# Reshaping a nanobody's interface with a DUF2141 protein

The target was a DUF2141 domain-containing protein from Sphingomonadales.

Target sequence: MIMRLFASLGFAGALAAALSVHAAEPAANELTIEINHLRNGKGMIHACLTRDHDHFPDCAADTDALRLSVRTRDAGALRFRGVPGGTYALSIIHDENGNGKLDTFAKIPREGYGFSGNPPVRFGPPKFEEARFELTPGPNRQQVRVRYLL

Starting nanobody sequence: QVQLVESGGGLVQAGGSLRLSCAASRRLDGNYISAWFRQAPGKEREFVAKIRWGGGSTTYGDSVKGRFTISRDNAEYLVYLQMDSLKPEDTAVYYCAAELVRITGTSIRFDIYWGQGTQVTVSS

Predicted structure:
């Protein structure tokens, strides 16, 4: 006795559902990067913004990574624009020799690096989870402290 | 690739001293960090000491600070661990390690090398 005609109304509901749902595209966002503890204004800054948990911080392994390079003197203007929302990690390289001159005699190449979240110094690479941050609607900012190999 | 070989392990009385050596198959330049770790039976591997080849700065684990000294040779092939005032709780397999941080373009890679370990036994 309790067979209700509500099953036929399910067809109308299914048609309405065909109009309703797409996977929402993440909003395009801006990430502003502040780099601290640069020891000089020489060379280039390279930034890599990645979602790759397995290969971080090796940016070359992530073909979907967002990359920027600026002269170190222009590092105050370092921004990623149009970035989908989500979970990211950021790596920063200060390439002091990036001005195209090779010094092979008394001078070792000088590079500095840092990561979002400023994870503690340890033996081995930082884990993605130590550097991760969420990129959400509104202002997104990351402050990265650079440390040097030499 | 870098190969690391420890030597100088052995049996020593509590309060004694021992010096471990780690020989690298190639010169360790300023881009390297060398370290000692140890692992006692049933315990996780524990940081003991590290030395940066660039600049020579050192860091020690709290349990060994003031008793152990890490150093390197001028030829840049050997890393030492001088262990003084040894205690039974220092009994472990000691591992030499080296880390090379490589920066290529926009990429940072950490290459880590381990020795096979040398046994240190401190009798009471």
């Amino acid at each position: 006795m309790i067979m209700r005609l509500f099953a036929s109304l399910g067809f109308a509901g299914a048609l309405a559902a065909a109009l309703s749902v797409h996977a929402a595209e993440p909003a395009a966002n801006e990430l502003t990067i502040e780099i601290n503890h640069l020891r000089n204004g020489k060379g280039m800054i390279h930034a890599c913004l990645t979602r790759d948990h397995d290969h971080f911080p090796d940016c070359a392994a992530d073909t979907d990574a967002l990359r920027l390079s600026v002269r170190t003197r222009d590092a105050g203007a370092l921004r990623f624009r149009g970035v989908p929302g989500g979970t990211y990690a950021l790596s920063i390289i200060h390439d002091e020799n990036g001005n195209g001159k090779l010094d092979t005699f008394a001078k070792i190449p000088r590079e500095g690096y840092g990561f979002s979240g400023n994870p503690p110094v340890r033996f081995g690479p930082p884990k993605f989870e130590e550097a991760r941050f969420e990129l959400t609607p509104g202002p997104n900012r990351q402050q990265v402290r650079v440390r040097y190999l030499l | 690739q870098v190969q690391l070989v420890e030597s100088g392990g052995g049996l020593v009385q509590a309060g004694g001293s021992l010096r471990l050596s780690c020989a690298a198959s190639r010169r360790l330049d300023g881009n390297y960090i060398s370290a000692w770790f140890r692992q006692a039976p049933g315990k996780e591997r524990e940081f003991v000491a590290k030395i940066r080849w660039g600049g020579g700065s050192t860091t020690y684990g709290d349990s060994v600070k003031g008793r152990f000294t890490i150093s390197r040779d001028n030829a840049e092939y050997l890393v030492y661990l001088q262990m003084d005032s040894l205690k039974p709780e220092d009994t472990a397999v000691y591992y030499c390690a080296a880390e090379l941080v490589r920066i290529t373009g926009t990429s940072i890679r950490f290459d880590i090398y381990w020795g096979q370990g040398t046994q240190v036994t401190v009798s009471s």

Every structure and binding effect described here was computed, not measured.

## CDR3 and the surface around target Y113

The first variant carried A97D and F110M in the binder's CDR3 loop. In the starting design, which served as the reference, A97 rested on target F123, while F110 lay against target P57, Y113, F115 and G124 through P126. The new sequence was predicted to bind far more loosely and was discarded. It could not be placed reliably on the target. Burying a charge beside F123 or losing the aromatic ring at 110 may have been responsible.

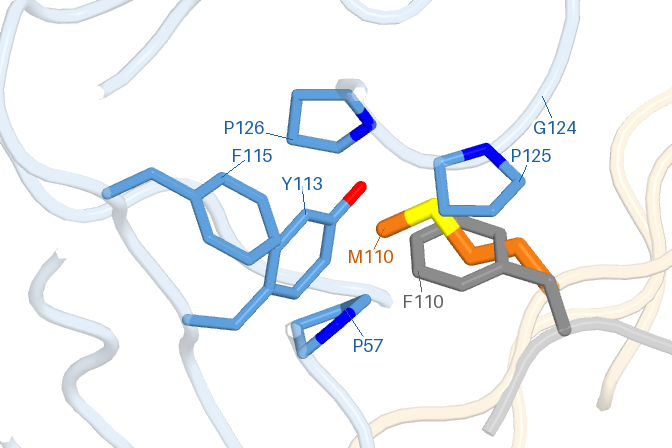
F110M beside target P57, Y113, F115 and P125, with the old side chain gray, the new one orange and target residues blue. Throughout, dashed lines are the polar contacts of just the one model drawn; the text counts only contacts that most of the models share.

Next came V101T and S107G. Binder V101 touched target Y113 and L149, and S107 hydrogen-bonded to target D58 and the backbone of C59 and A60. The pair was computed to be affinity-reducing and was dropped. T101 kept valine's partners, G107 only brushed the target, and binder I108 gained a backbone hydrogen bond to D58. A hydroxyl among hydrophobic neighbors, or a more flexible loop, could explain the loss.

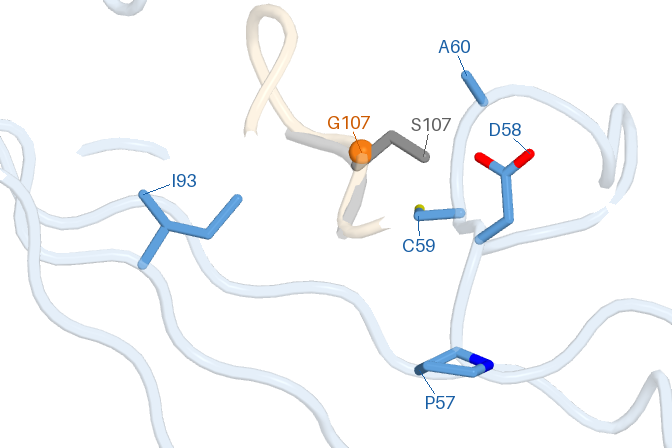
S107G beside target D58, C59 and A60.

V101I and I112V lengthened the binder side chain on target Y113 and L149 and shortened one on target F123. They were expected to leave the complex about as stable, so the reference stayed. Both residues kept their partners, suggesting some tolerance for size among branched hydrophobic side chains.

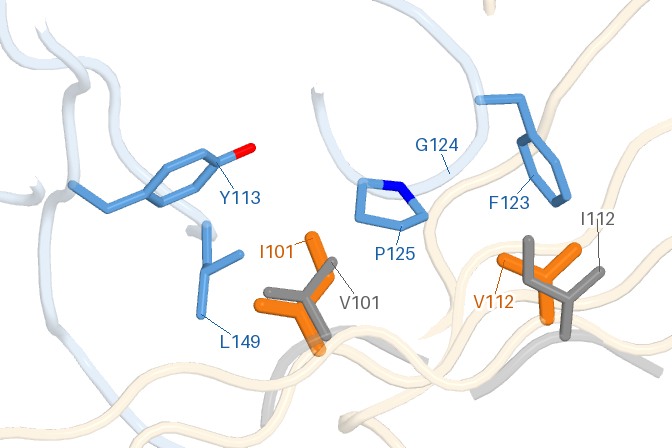
V101I and I112V with target Y113, F123 and L149.

## The edges near target H46 and L150

Another variant combined G54I in CDR2 with G105Y and S107M. G54 grazed target L150, G105 grazed target H46 and I93, and S107 held its hydrogen bonds around target D58. Predicted binding was flat against the reference, and none was kept. I54 now leaned on L150, M107 on D58, and Y105 on target H46 and G100, with a backbone hydrogen bond to the latter. These gains may have offset losing the serine's bonds and binder T106's contact with H46.

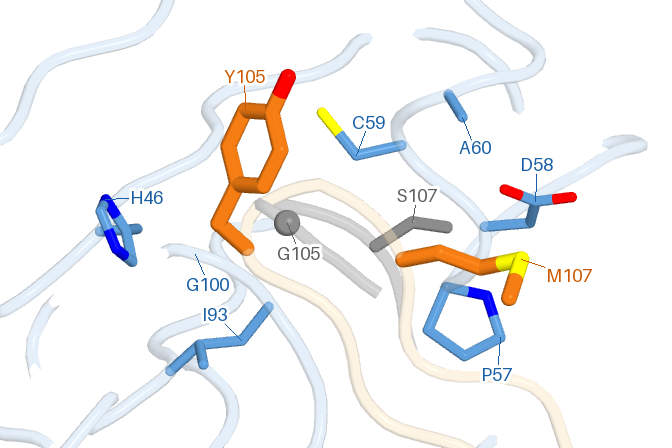
S107M and G105Y with target H46, D58 and G100.

G105Y was then paired with A98S, at a binder alanine that scarcely reached target F123. This sequence was modelled as binding with much the same tightness and was not adopted. S98 stayed peripheral. Y105 met target H46, L102 and T104, but binder T106 again lost H46, so the tyrosine seemed to trade one contact for another.

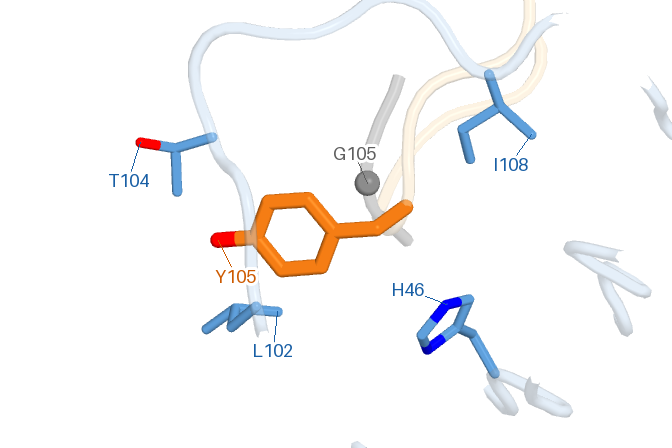
G105Y with target H46, L102 and T104.

## The target loop from V121 to P126

G54M, A97I and F110S altered the binder glycine near target L150, the alanine on target F123 and the ring against target Y113, F115 and P125. The prediction marked them as strongly affinity-reducing, and they were rejected. No dependable binding arrangement emerged. Isoleucine may have crowded F123, and serine was probably too small and polar to replace phenylalanine.

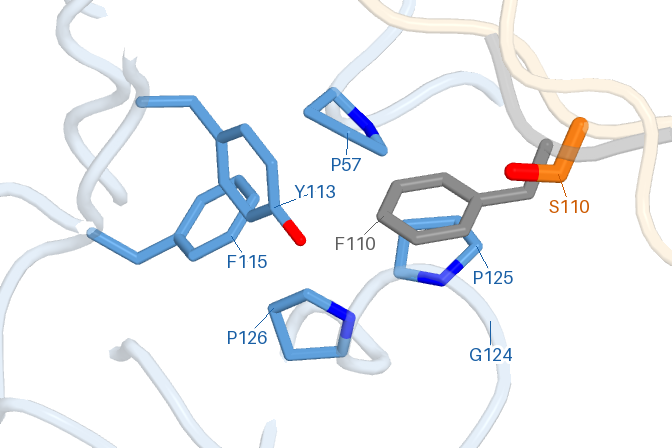
F110S with target P57, Y113, F115 and P125.

The next mutations were K50M, V101I and F110K. Binder K50 only skimmed target V121, while V101 and F110 shared target Y113. The variant was expected to weaken the complex greatly and was set aside. M50 gained packing on target V121 through F123, and K110 hydrogen-bonded to the backbone of target G124. However, K110 no longer reached target P57, Y113 or F115, and I101 also left Y113. Since V101I had been tolerated before, replacing the ring with a charged chain was the likelier cause.

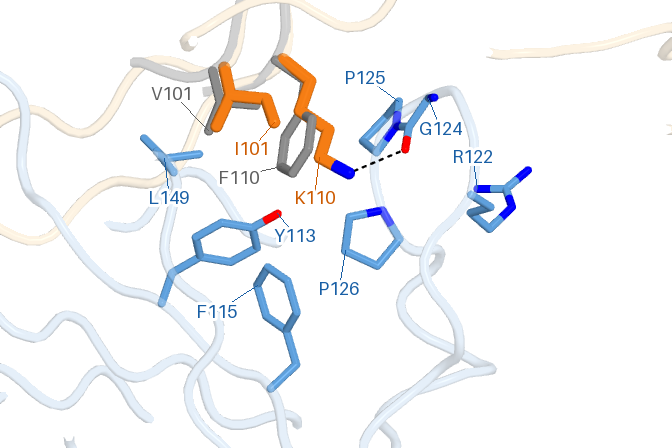
F110K and V101I with target Y113, F115, G124 and L149.

I33Q, G105R and F110L changed a CDR1 residue on target F123, the glycine near target H46 and the same aromatic ring. Computed binding fell far below the reference, which stood. Q33 stayed on F123 and R105 reached target H46, G100 and I108, but L110 retained only target G124 and P125. Binder V101, I103 and T106 also lost contacts. Hydrophobicity alone seemed insufficient at 110, although the other mutations could have contributed.

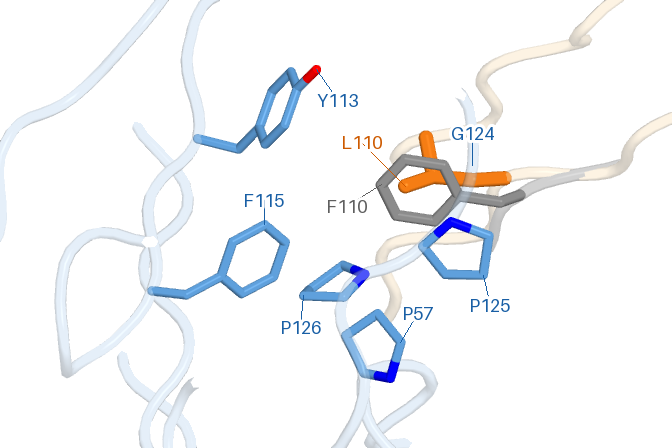
F110L with target Y113, F115, G124 and P125.

## Around target F123, I93 and L149

N31K and A98P replaced binder residues in slight contact with target L149 and F123, respectively. The sequence containing them was predicted to bind much more loosely and was abandoned. Its placement was too uncertain for contacts to explain why. Proline lacks a backbone NH and may have distorted the strand leading into CDR3.

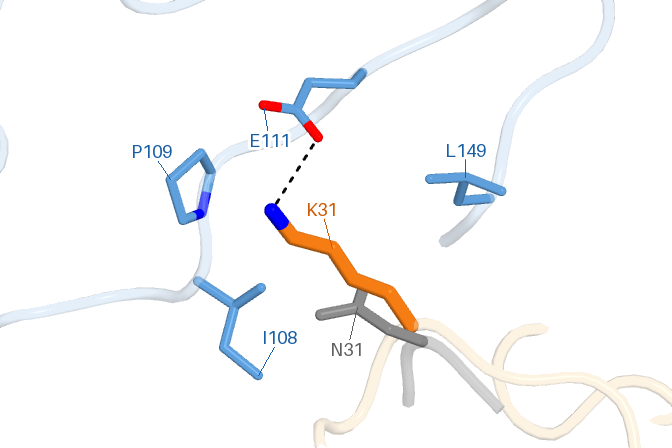
N31K with target P109, E111 and L149.

A97V, S107L and I108W enlarged the binder alanine on target F123, the serine bonded to target D58, and the isoleucine on target I93, Y113 and F115. Together they were computed to be sharply affinity-reducing and were not kept. Again the complex could not be modelled with confidence. Crowding at 97 or 108 was plausible, especially as a bulky methionine had been accommodated at 107.

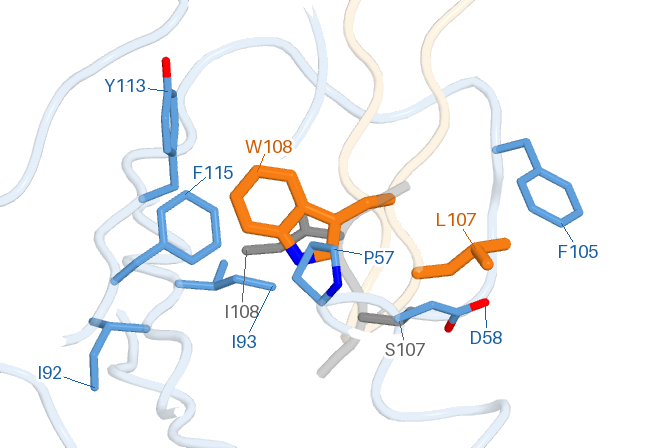
I108W and S107L with target D58, I93, Y113 and F115.

D29F changed a CDR1 residue with no consistent target partner, alongside V101I at target Y113 and L149. The pair was expected to leave the complex's strength essentially unchanged, and the reference remained. F29 found no lasting contact, and I101 kept valine's. Binder N31 gained packing on L149 while F110 lost Y113, shifts that may have cancelled out.

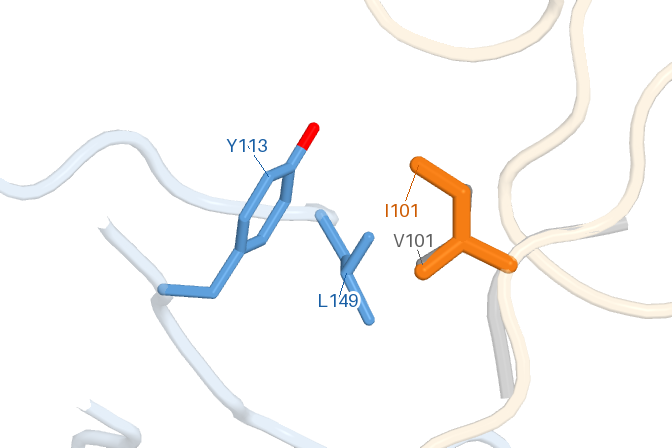
V101I with target Y113 and L149.

## CDR3 from target E111 and H46 to P126

A98V, I103R and T106L followed. Binder A98 hardly met target F123, I103 lay on target I93, E111 and Y113, and T106 touched target H46. Predicted binding was level with the reference, so these were not carried forward. R103 formed salt bridges with target D95 and E111, L106 added target L102, and V98 remained marginal. Salt bridges cost energy to desolvate, so these may only have repaid the lost isoleucine packing.

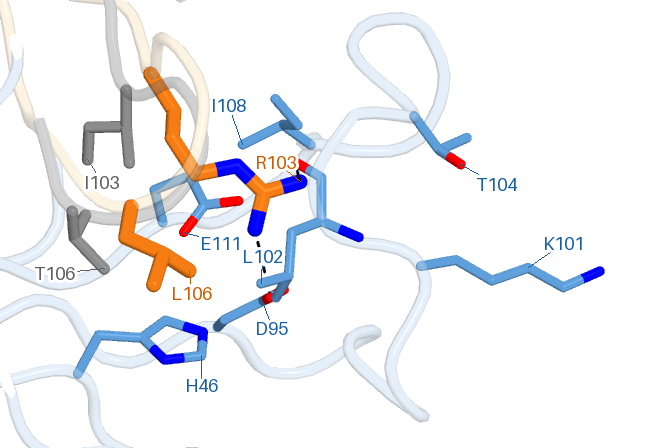
I103R and T106L with target H46, D95, L102 and E111.

T106K and F110W replaced the binder threonine on target H46 and the phenylalanine on target P57, Y113, F115 and G124 through P126. This sequence was predicted to bind more tightly and became the reference. Both new residues kept those partners, while binder I108 shifted from F115 to P57. The broader indole ring probably covered this aromatic, proline-rich surface more fully, though its effect was not separated from the lysine's.

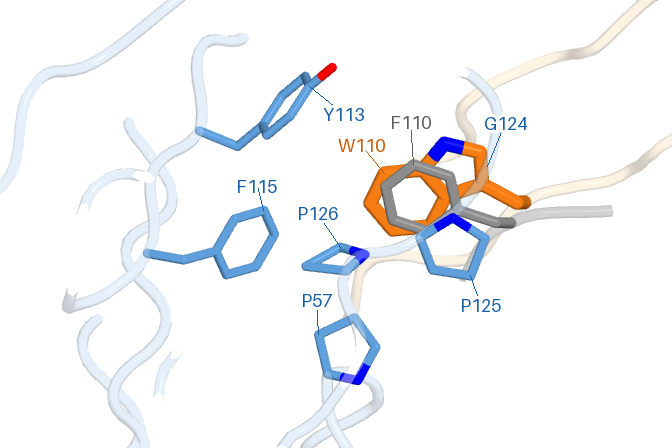
F110W with target P57, Y113, F115 and G124 through P126.

## The flanks at target D58, F123 and L149

On this reference, A35L and R109Y replaced a binder alanine against target F123 and an arginine salt-bridged to target D58. The calculation classed them as strongly affinity-reducing, and both were dropped. With no trustworthy bound structure, the cause stayed open: leucine may have left too little room for F123, or the salt bridge may have mattered.

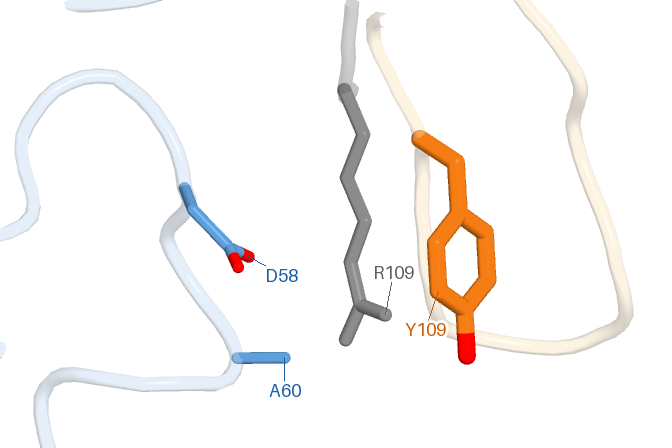
R109Y near target D58 and A60, with the variant laid onto the earlier design's pose.

G30S, R52L and W110F came next. Binder G30 lightly touched target L149 and L150, R52 lay on L149 and hydrogen-bonded to the backbone of target Y148 and L149, and W110 covered the surface around target F115. Modelled binding went down against the reference, which was retained. S30 had no stable partner, L52 lost the hydrogen bonds and most packing, and F110 did not reach target P126. This fitted a preference for tryptophan, but losing the arginine could equally account for it.

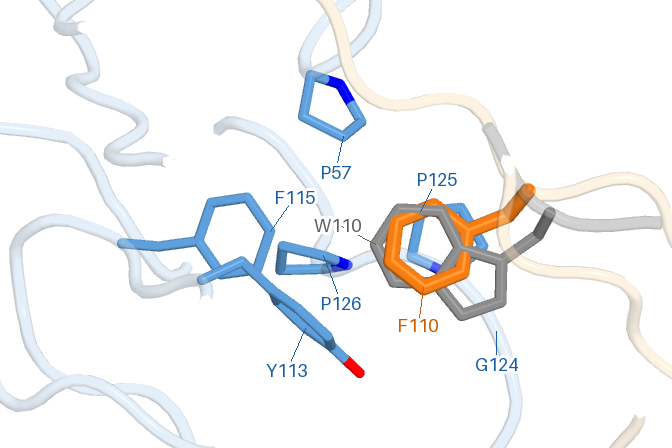
W110F with target P57, Y113, F115 and P126.

I33T, A98S and S107D changed the binder isoleucine on target F123, the alanine just brushing that ring and the serine hydrogen-bonded to target D58. Predicted binding went up, making this variant the reference. T33 still touched F123, and S98 remained peripheral. D107 settled on target A60 and formed a salt bridge with target R67, despite sitting near the like charge of D58. That bridge plausibly outweighed the repulsion, although no variant isolated it.

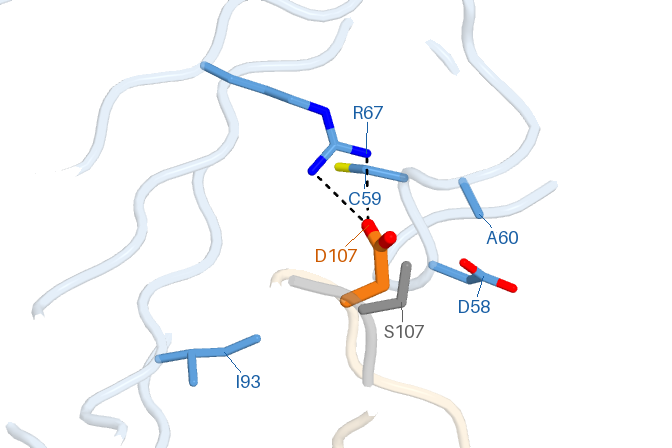
S107D with target D58, A60 and R67.

## The interface as a whole

The best design carried I33T, A98S, T106K, S107D and F110W, and was predicted, with a confidently modelled interface, to bind more tightly than the starting nanobody.

Final sequence: QVQLVESGGGLVQAGGSLRLSCAASRRLDGNYTSAWFRQAPGKEREFVAKIRWGGGSTTYGDSVKGRFTISRDNAEYLVYLQMDSLKPEDTAVYYCASELVRITGKDIRWDIYWGQGTQVTVSS

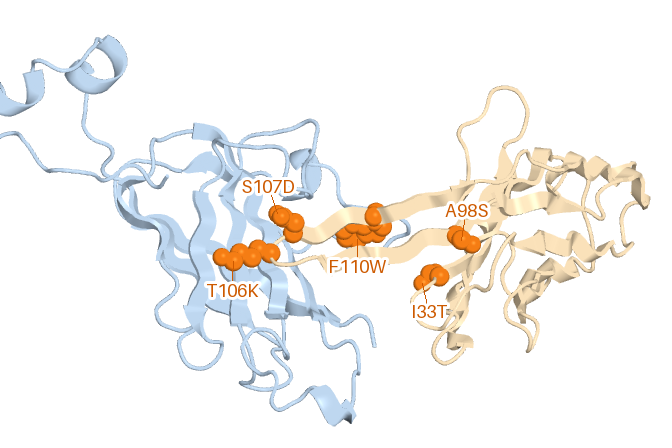
The final complex, with the target pale blue, the binder pale orange and side chains that differ from the start as orange spheres.

The predictions favored a large aromatic side chain at binder position 110, with tryptophan in the best designs, spread across target P57, Y113, F115 and G124 through P126. Branched hydrophobic residues at 101, 103 and 108 extended this contact over target I93 and L149, although 103 also tolerated arginine. Target F123 formed the other center, enclosed by binder positions 33, 35, 37, 97, 99 and 112. Around these, the favored binder had R52 to bond with the target's C-terminal backbone, K106 against target H46, D107 facing target R67, and R109 retained as a likely partner for target D58.

The predictions argued against nonaromatic residues at 110, anything larger than alanine at 35 or 97, proline at 98 and tryptophan at 108, though each warning came from combined mutations. Extra contacts at binder positions 54 and 105 brought no evident gain, so the favored approach was to preserve room for target F123, cover the aromatic surface and match the charges along its rim.